Student: An aspartate in one of the target's loops is ringed by binder aromatics and paired with an arginine. The target is the beta-lactamase hydrolase-like protein phosphatase-like domain-containing protein from Noviherbaspirillum, possibly one domain of it: MTATVTPIDDKFCVAPQLRPEELADIARMGFRSVINNRPDGEGGAEQPQNALLESAASAAGIAYAYLPVNPRAIDQEAVDRMRKLVETLPTPILAFCRSGARSTALYRLAMEQAKGGQADV

The binder is a nanobody, numbered sequentially along its chain, and starts as: EVQLVESGGGLVQAGGSLRLSCAASGFTISGNRLYWYRQAPGKEREWVAAIYGNGFTLYADSVKGRFTISRDNSKNTVYLQMNSLKPEDTAVYYCNVRIPIGPPREESYWGQGTQVTVSS

In silico complex, binder last:
Amino acid sequence: MTATVTPIDDKFCVAPQLRPEELADIARMGFRSVINNRPDGEGGAEQPQNALLESAASAAGIAYAYLPVNPRAIDQEAVDRMRKLVETLPTPILAFCRSGARSTALYRLAMEQAKGGQADV
Amino acid sequence: EVQLVESGGGLVQAGGSLRLSCAASGFTISGNRLYWYRQAPGKEREWVAAIYGNGFTLYADSVKGRFTISRDNSKNTVYLQMNSLKPEDTAVYYCNVRIPIGPPREESYWGQGTQVTVSS
């Protein structure tokens, strides 16, 4: 089954938890990068380990980044790291977490800061 | 040289349909990512739809279910079928291609645009 992919804009999409066997399909769809926002262990034994996903992405020729974020504690450091990843990874990018919501929120915060480069700290 | 030429815009009543064309030259559309964007007066350009090199399609929420992006490789042309048009769809519509020049770098090429006006 094709993973549910939700576009946020022209270069960034989100999905719920990916499995290692899906990375080849993600590459064939045209994604060049994957960001994993889900900390290892969050979903217990059924959650694929980050290391397995990274290995599958490498085998599929996809750039891969691990940026684990607690959904209750999205802080400025995580937003800054997300902005840097979005600026440097080849697009289009597919980010995932448990449902995609955390990845969506993180991306939107990162992009709003880029747009609001005027004014406040 | 890479060129994109949009056509098919016009005036249509709300609820109507239009099909836009983007004729490409200087490169082959198969294998490349192509996009439709639109820009209303006084607003920022916004992404509308994308077709990836393998044929995978994506749509902005505002047009999902109403617009369909497609391509005809034999005519080197990308299309945007716009159904159930609303006055808020009024904009100049632009075709865009992203061509890789060395990861992560890519070049972006734009057409001149075609006007779509949806009257209430």

Tutor: That aspartate is target D10, which meets binder Y35, Y37, W47 and R98. Nearby, the binder's CDR2 loop lies against target P7, C13, R28 through F31, and P92. Every structure and effect we discuss is predicted, and none is measured.

Student: Binder E106, in CDR3, only grazes target T91. How would you describe the impact of E106L on binding?

Tutor: Strongly negative, by prediction. The mutant has no reliable pose. Leucine may suit this polar edge poorly, but so faint a contact hardly explains the loss.

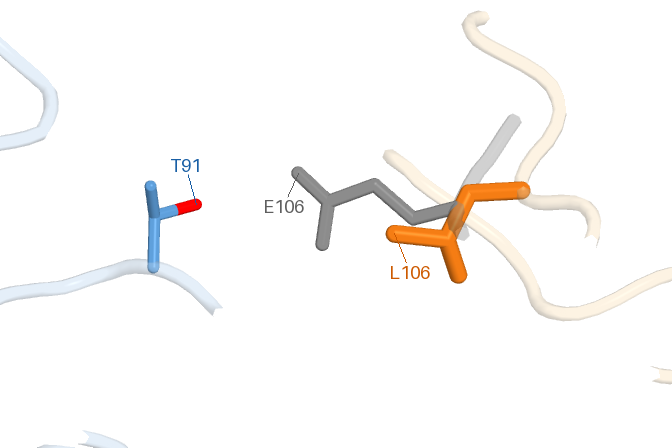
E106L is laid onto the earlier pose near target T91, with the old side chain gray, the new one orange and the target blue. These views use one predicted model apiece and draw its polar contacts as dashes; the discussion ignores those that don't recur across predictions.

Student: Binder L58, in CDR2, rests against target P7 and C13. What happens to binding in the L58P mutant?

Tutor: It is expected to stay put, so the starting design stands. Proline keeps P7 and lets go of C13, suggesting that leucine's extra reach adds little.

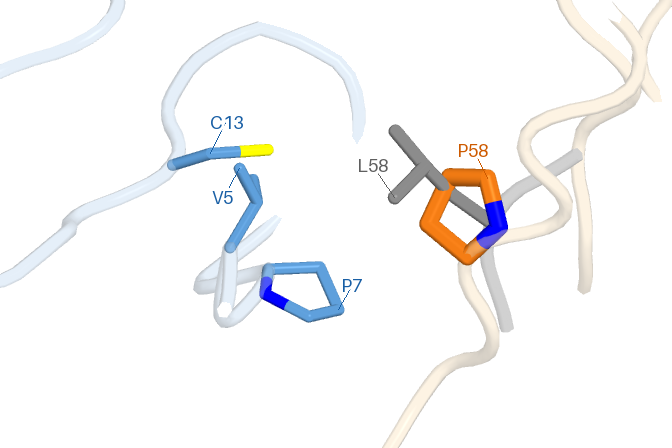
L58P is shown with target V5, P7 and C13.

Student: Binder Y35, in CDR1, touches target D10, while Y52, in CDR2, covers target G30, F31 and P92. Are Y35N and Y52T together tolerated without loss of affinity?

Tutor: No, predicted affinity falls sharply, and the binder's placement becomes uncertain. Small polar side chains probably cannot fill in for the rings, though either mutation could be responsible.

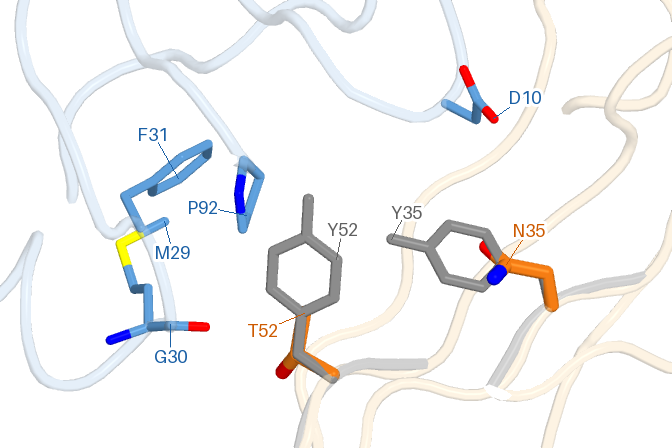
Y35N and Y52T are laid onto the earlier pose by target D10, G30, F31 and P92.

Student: Binder N54, in CDR2, hydrogen-bonds to the backbone of target R28 and touches M29, while binder E106 brushes target T91. Up, down or flat after N54I with E106H?

Tutor: Far down in the prediction, with no dependable pose. Isoleucine's side chain cannot hydrogen-bond, which may matter, but the histidine's share is unknown.

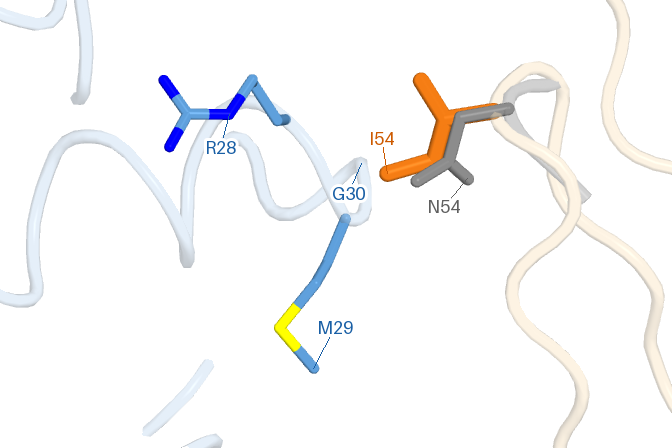
N54I is laid onto the earlier pose by target R28, M29 and G30.

Student: Binder R33, in CDR1, leans on target P92. What is the impact of R33V?

Tutor: Very negative, as computed. Valine touches target G30 and P92, and contacts appear elsewhere, but binder N54 loses its bond to target R28, and binder F56 leaves target F31. The shorter side chain may change how CDR2 sits.

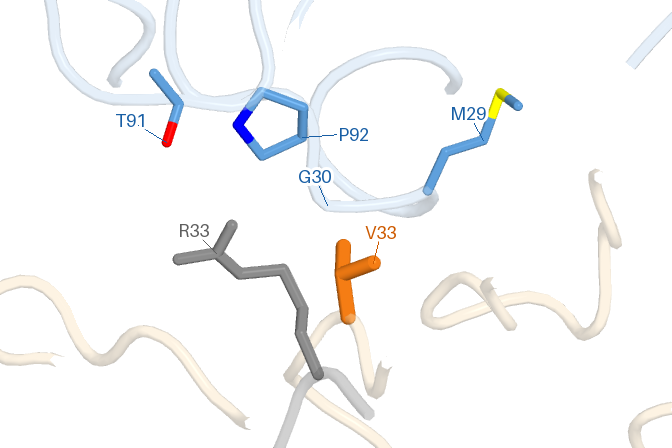
R33V is shown with target M29, G30, T91 and P92.

Student: With binder R33 still on target P92 and binder N54 on target R28 and M29, what happens with R33Q plus N54D?

Tutor: Predicted binding drops steeply, and no clear pose emerges. Both mutations make the binder more negative, but there are no contacts to show whether that is the cause.

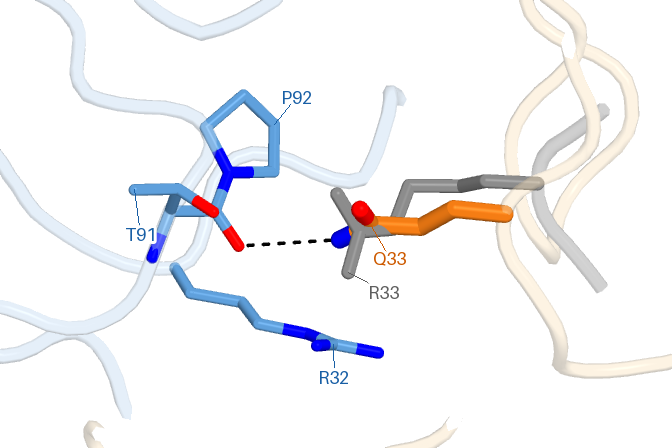
R33Q is shown with target R32, T91 and P92.

Student: Binder L58 touches target P7 and C13, and its neighbour Y59 scarcely reaches P7. Is L58P with Y59V tolerated?

Tutor: Yes, and predicted affinity even improves, making this the best design so far. Proline holds P7 and valine only skims it, while binder Y52 loses target G30 and binder N54 loses its bond to target R28. Those contacts don't explain the gain. Since L58P alone is neutral, Y59V seems to matter, by itself or with the proline.

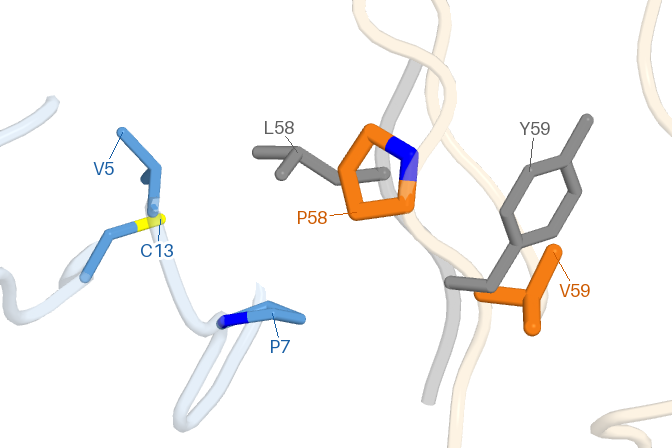
L58P and Y59V are shown with target V5, P7 and C13.

Student: In that design, binder F56 in CDR2 sits against target V5, C13 and M29, and binder P104 in CDR3 meets target P90. Up, down or flat after F56L with P104A?

Tutor: Down by a wide predicted margin, without a trustworthy pose. Leucine may cover that hydrophobic patch less fully than a ring, although P104A could also contribute.

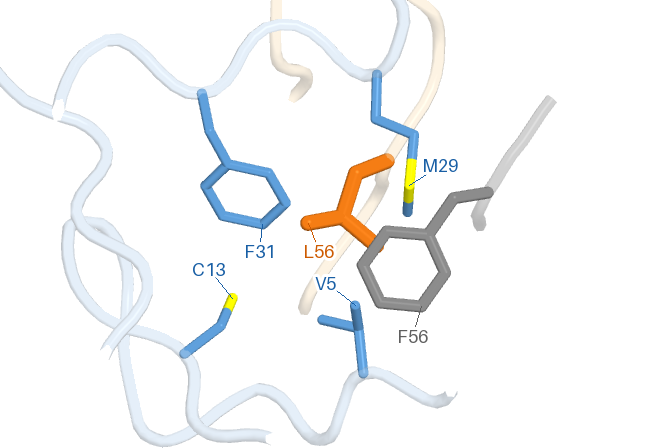
F56L is shown with target V5, C13, M29 and F31.

Student: Binder Y52 now touches target M29, F31 and P92, and binder E106 forms a salt bridge with target R32. How would you describe Y52W with E106D?

Tutor: Positive, the prediction says, and both carry forward. Tryptophan spans target C13, G30, F31 and P92, while the shorter aspartate only grazes R32 and T91. Binder R33 trades target P92 for hydrogen bonds to T91, and binder N54 gains a backbone bond to target R28. The larger ring plausibly fills this nonpolar surface better, but neither mutation is isolated.

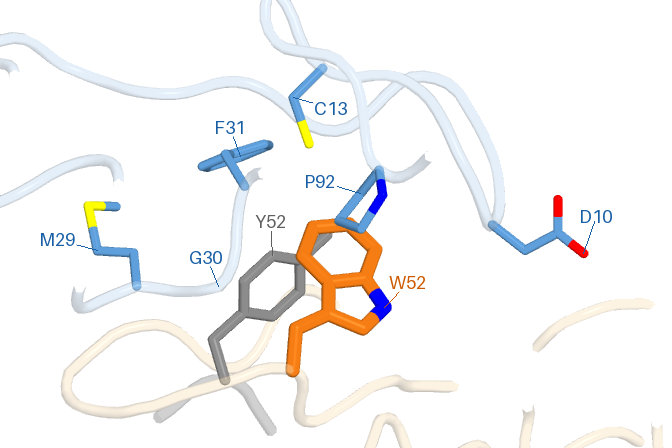
Y52W is shown with target C13, G30, F31 and P92.

Student: Binder F56 now contacts target V5, C13, M29 and F31. What happens in the F56V mutant?

Tutor: Binding is expected to fall far below the best design so far, and the pose is unresolved. This mutation stands alone, so the patch appears to need more reach and surface than valine offers.

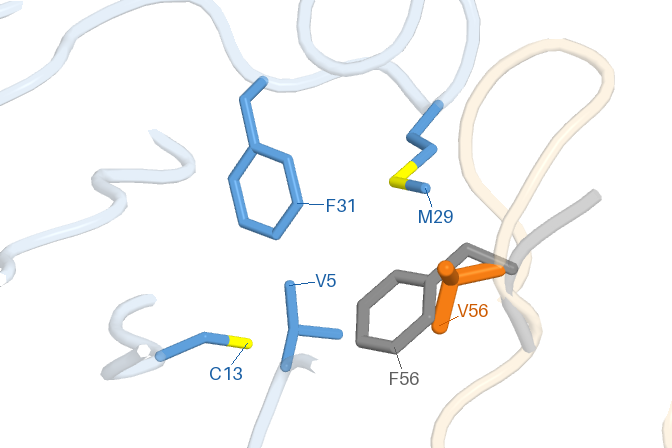
F56V is shown with target V5, C13, M29 and F31.

Student: Binder Y35 lies against target D10. Is Y35F tolerated?

Tutor: No, much of the predicted affinity is lost, along with any reliable pose. Only the hydroxyl is removed, so a polar group probably matters beside the charged aspartate, even though the modelled contact is just packing.

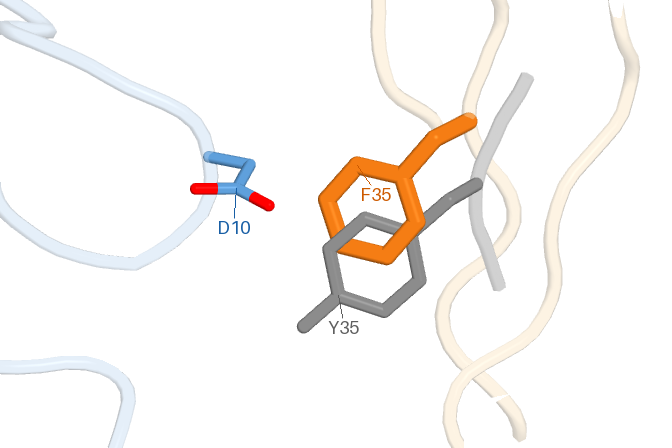
Y35F is shown with target D10.

Student: Binder P58 touches target P7, and binder P104 now touches target T88. Up, down or flat after P58I with P104Q?

Tutor: Sharply down, as modelled, with no settled placement. Prolines restrict the backbone, so replacing them may loosen the binding loops, but I cannot separate their effects.

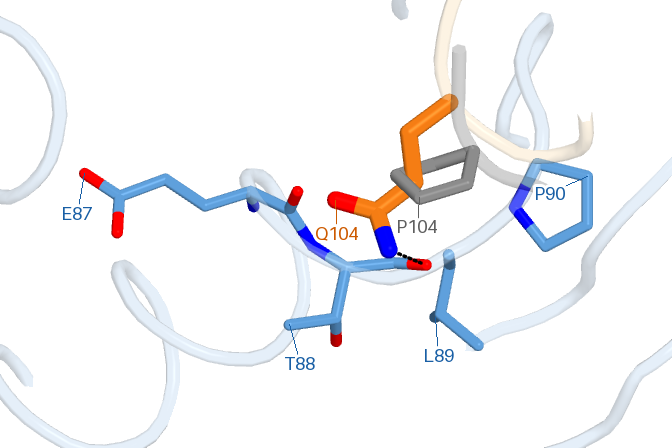
P104Q is shown with target E87, T88, L89 and P90.

Student: Binder N54 hydrogen-bonds to target R28 through its own backbone. What is the impact of N54E?

Tutor: Positive, by prediction, and this becomes the best design so far. The backbone bonds persist, and binder P104 leaves target T88. A negative charge near R28 may help, though no salt bridge appears and the contacts alone don't explain the gain.

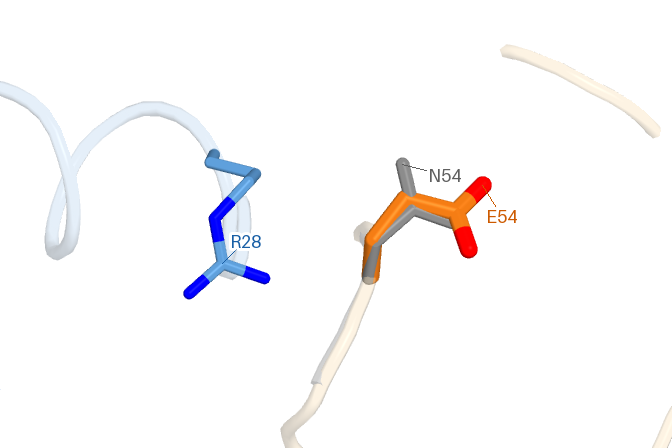
N54E is shown with target R28.

Student: Binder R33 bonds to the backbone of target T91, close to the like charge of target R32, and binder E54 bonds to target R28. What happens with R33N plus E54W?

Tutor: Computed binding goes down a long way. Asparagine bonds to the backbone of target G30, and tryptophan lies on R28, keeping a backbone bond. However, binder W52, G53 and F56 lose target G30, M29 and C13 respectively. Disturbing CDR2 seems to outweigh both the relief of repulsion and a new salt bridge from binder D106 to target R32.

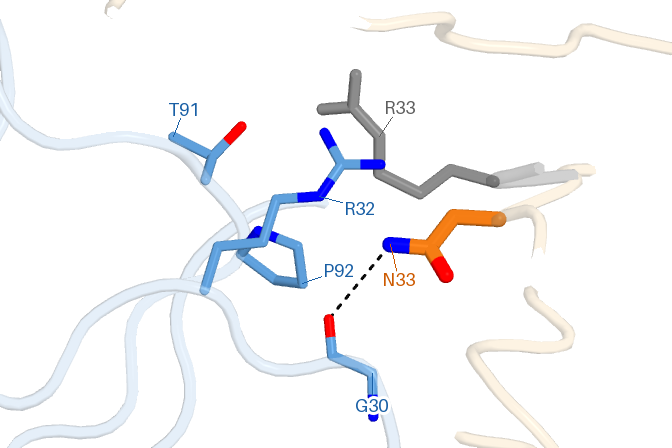
R33N is shown with target G30, R32, T91 and P92.

Student: Binder G53 shares a backbone hydrogen bond with target M29, and binder P104 has no stable partner. Is G53L with P104Y tolerated?

Tutor: No, predicted affinity suffers heavily. Leucine keeps the bond and touches target M29 and G30, and tyrosine reaches target P90. Yet binder W52 loses target G30, and binder R33 and E54 lose bonds to target T91 and R28. Added bulk at either position may shift its neighbours.

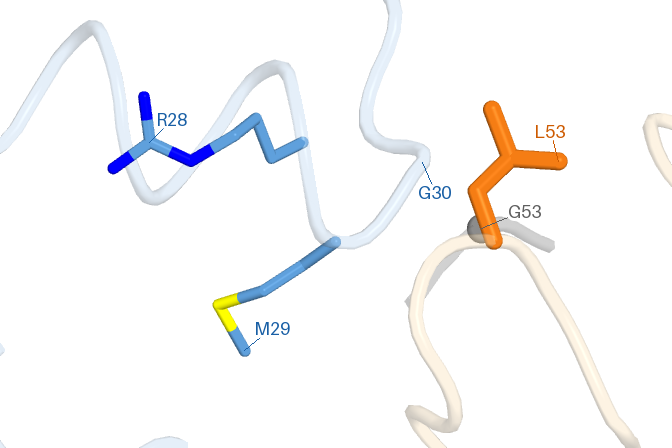
G53L is shown with target R28, M29 and G30.

Student: Binder E54 bonds to target R28, and binder P58 rests on target P7. Up, down or flat after E54D with P58L?

Tutor: Well down, a large predicted loss with no credible pose. Aspartate keeps the charge, and leucine does as well as proline in the starting design. Perhaps length matters at 54, or proline matters more in this changed loop.

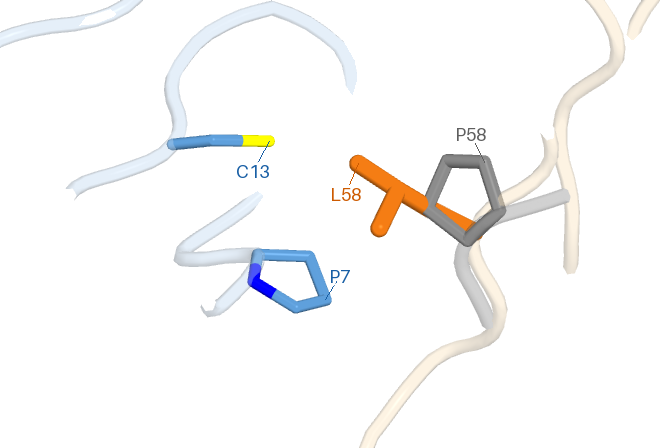
P58L is laid onto the earlier pose by target P7 and C13.

Student: Binder W52 covers target C13, G30, F31 and P92, with binder P58 on target P7. How would you describe W52F with P58F?

Tutor: Heavily negative, in the prediction. F52 retains only P92, while F58 spreads over target V5, P7 and F31. Binder F56 loses V5, and binder G53 and E54 lose backbone bonds. The smaller ring at 52 may leave a gap, or the new one at 58 may crowd F56.

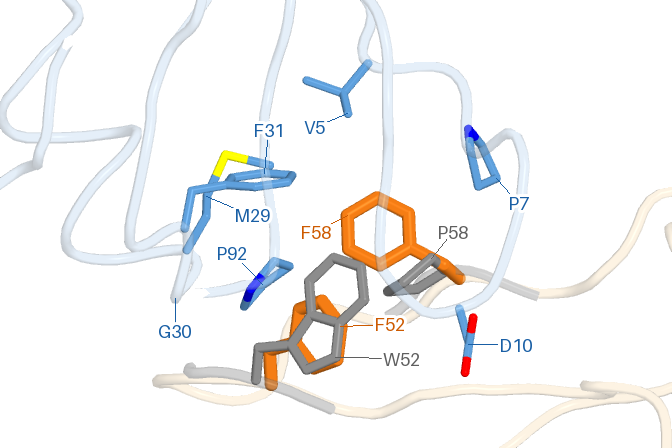
W52F and P58F are shown with target V5, P7, G30, F31 and P92.

Student: Binder G53 bonds to the backbone of target M29, and binder R98, in CDR3, forms a salt bridge with target D10. What happens with G53D plus R98Q?

Tutor: Binding is expected to weaken greatly. Aspartate only brushes target R28 and M29, and glutamine finds no lasting contact. Losing either the salt bridge or the close backbone fit could account for it.

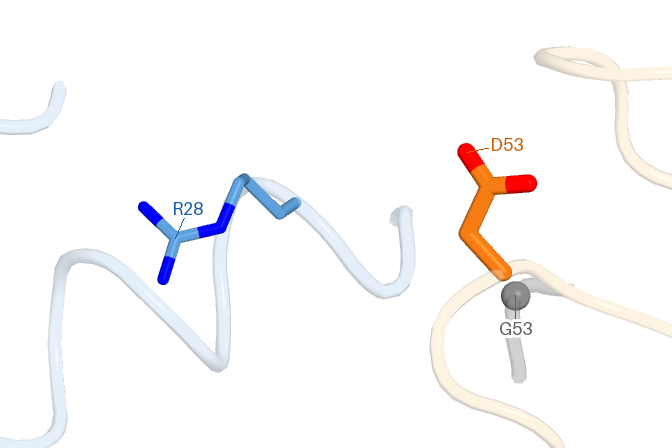
G53D is shown by target R28, with the old binder laid onto the new pose.

Student: Which design comes out best overall?

Tutor: The one carrying Y52W, N54E, L58P, Y59V and E106D. It has a confidently modelled interface and is predicted to bind far better than the start: EVQLVESGGGLVQAGGSLRLSCAASGFTISGNRLYWYRQAPGKEREWVAAIWGEGFTPVADSVKGRFTISRDNSKNTVYLQMNSLKPEDTAVYYCNVRIPIGPPRDESYWGQGTQVTVSS

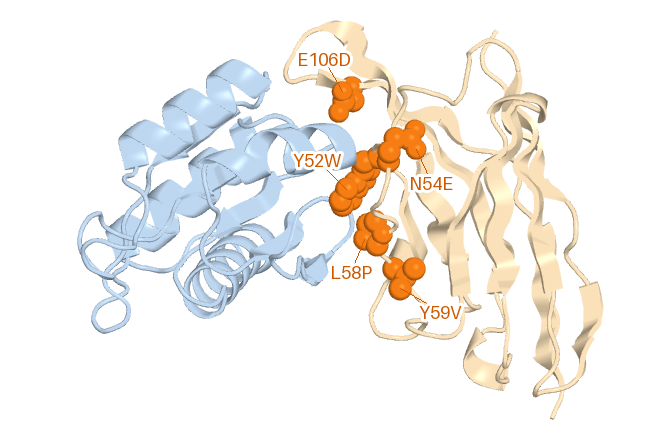
The final complex shows the target in pale blue and the binder in pale orange, with the side chains changed from the start as orange spheres.

Student: So what does this target want from a binder?

Tutor: The predictions favor large aromatics in CDR2, with W52 over target C13, G30, F31 and P92, and F56 over target V5, C13, M29 and F31. Between them, they favor glycine at 53 and glutamate at 54, whose backbones pair with target M29 and R28. Binder P58 with V59 suits the area by target P7.

Around target D10, they favor binder Y35 with its hydroxyl and the positive R98, although R98 changes only alongside another mutation. Framework Y37 and W47 also contact D10 but are never varied. Binder R33 is favored despite the nearby target R32, and every improved design keeps an acid at 106.

They argue against shrinking the aromatics, and against adding bulk that gains contacts at the cost of CDR2's backbone hydrogen bonds.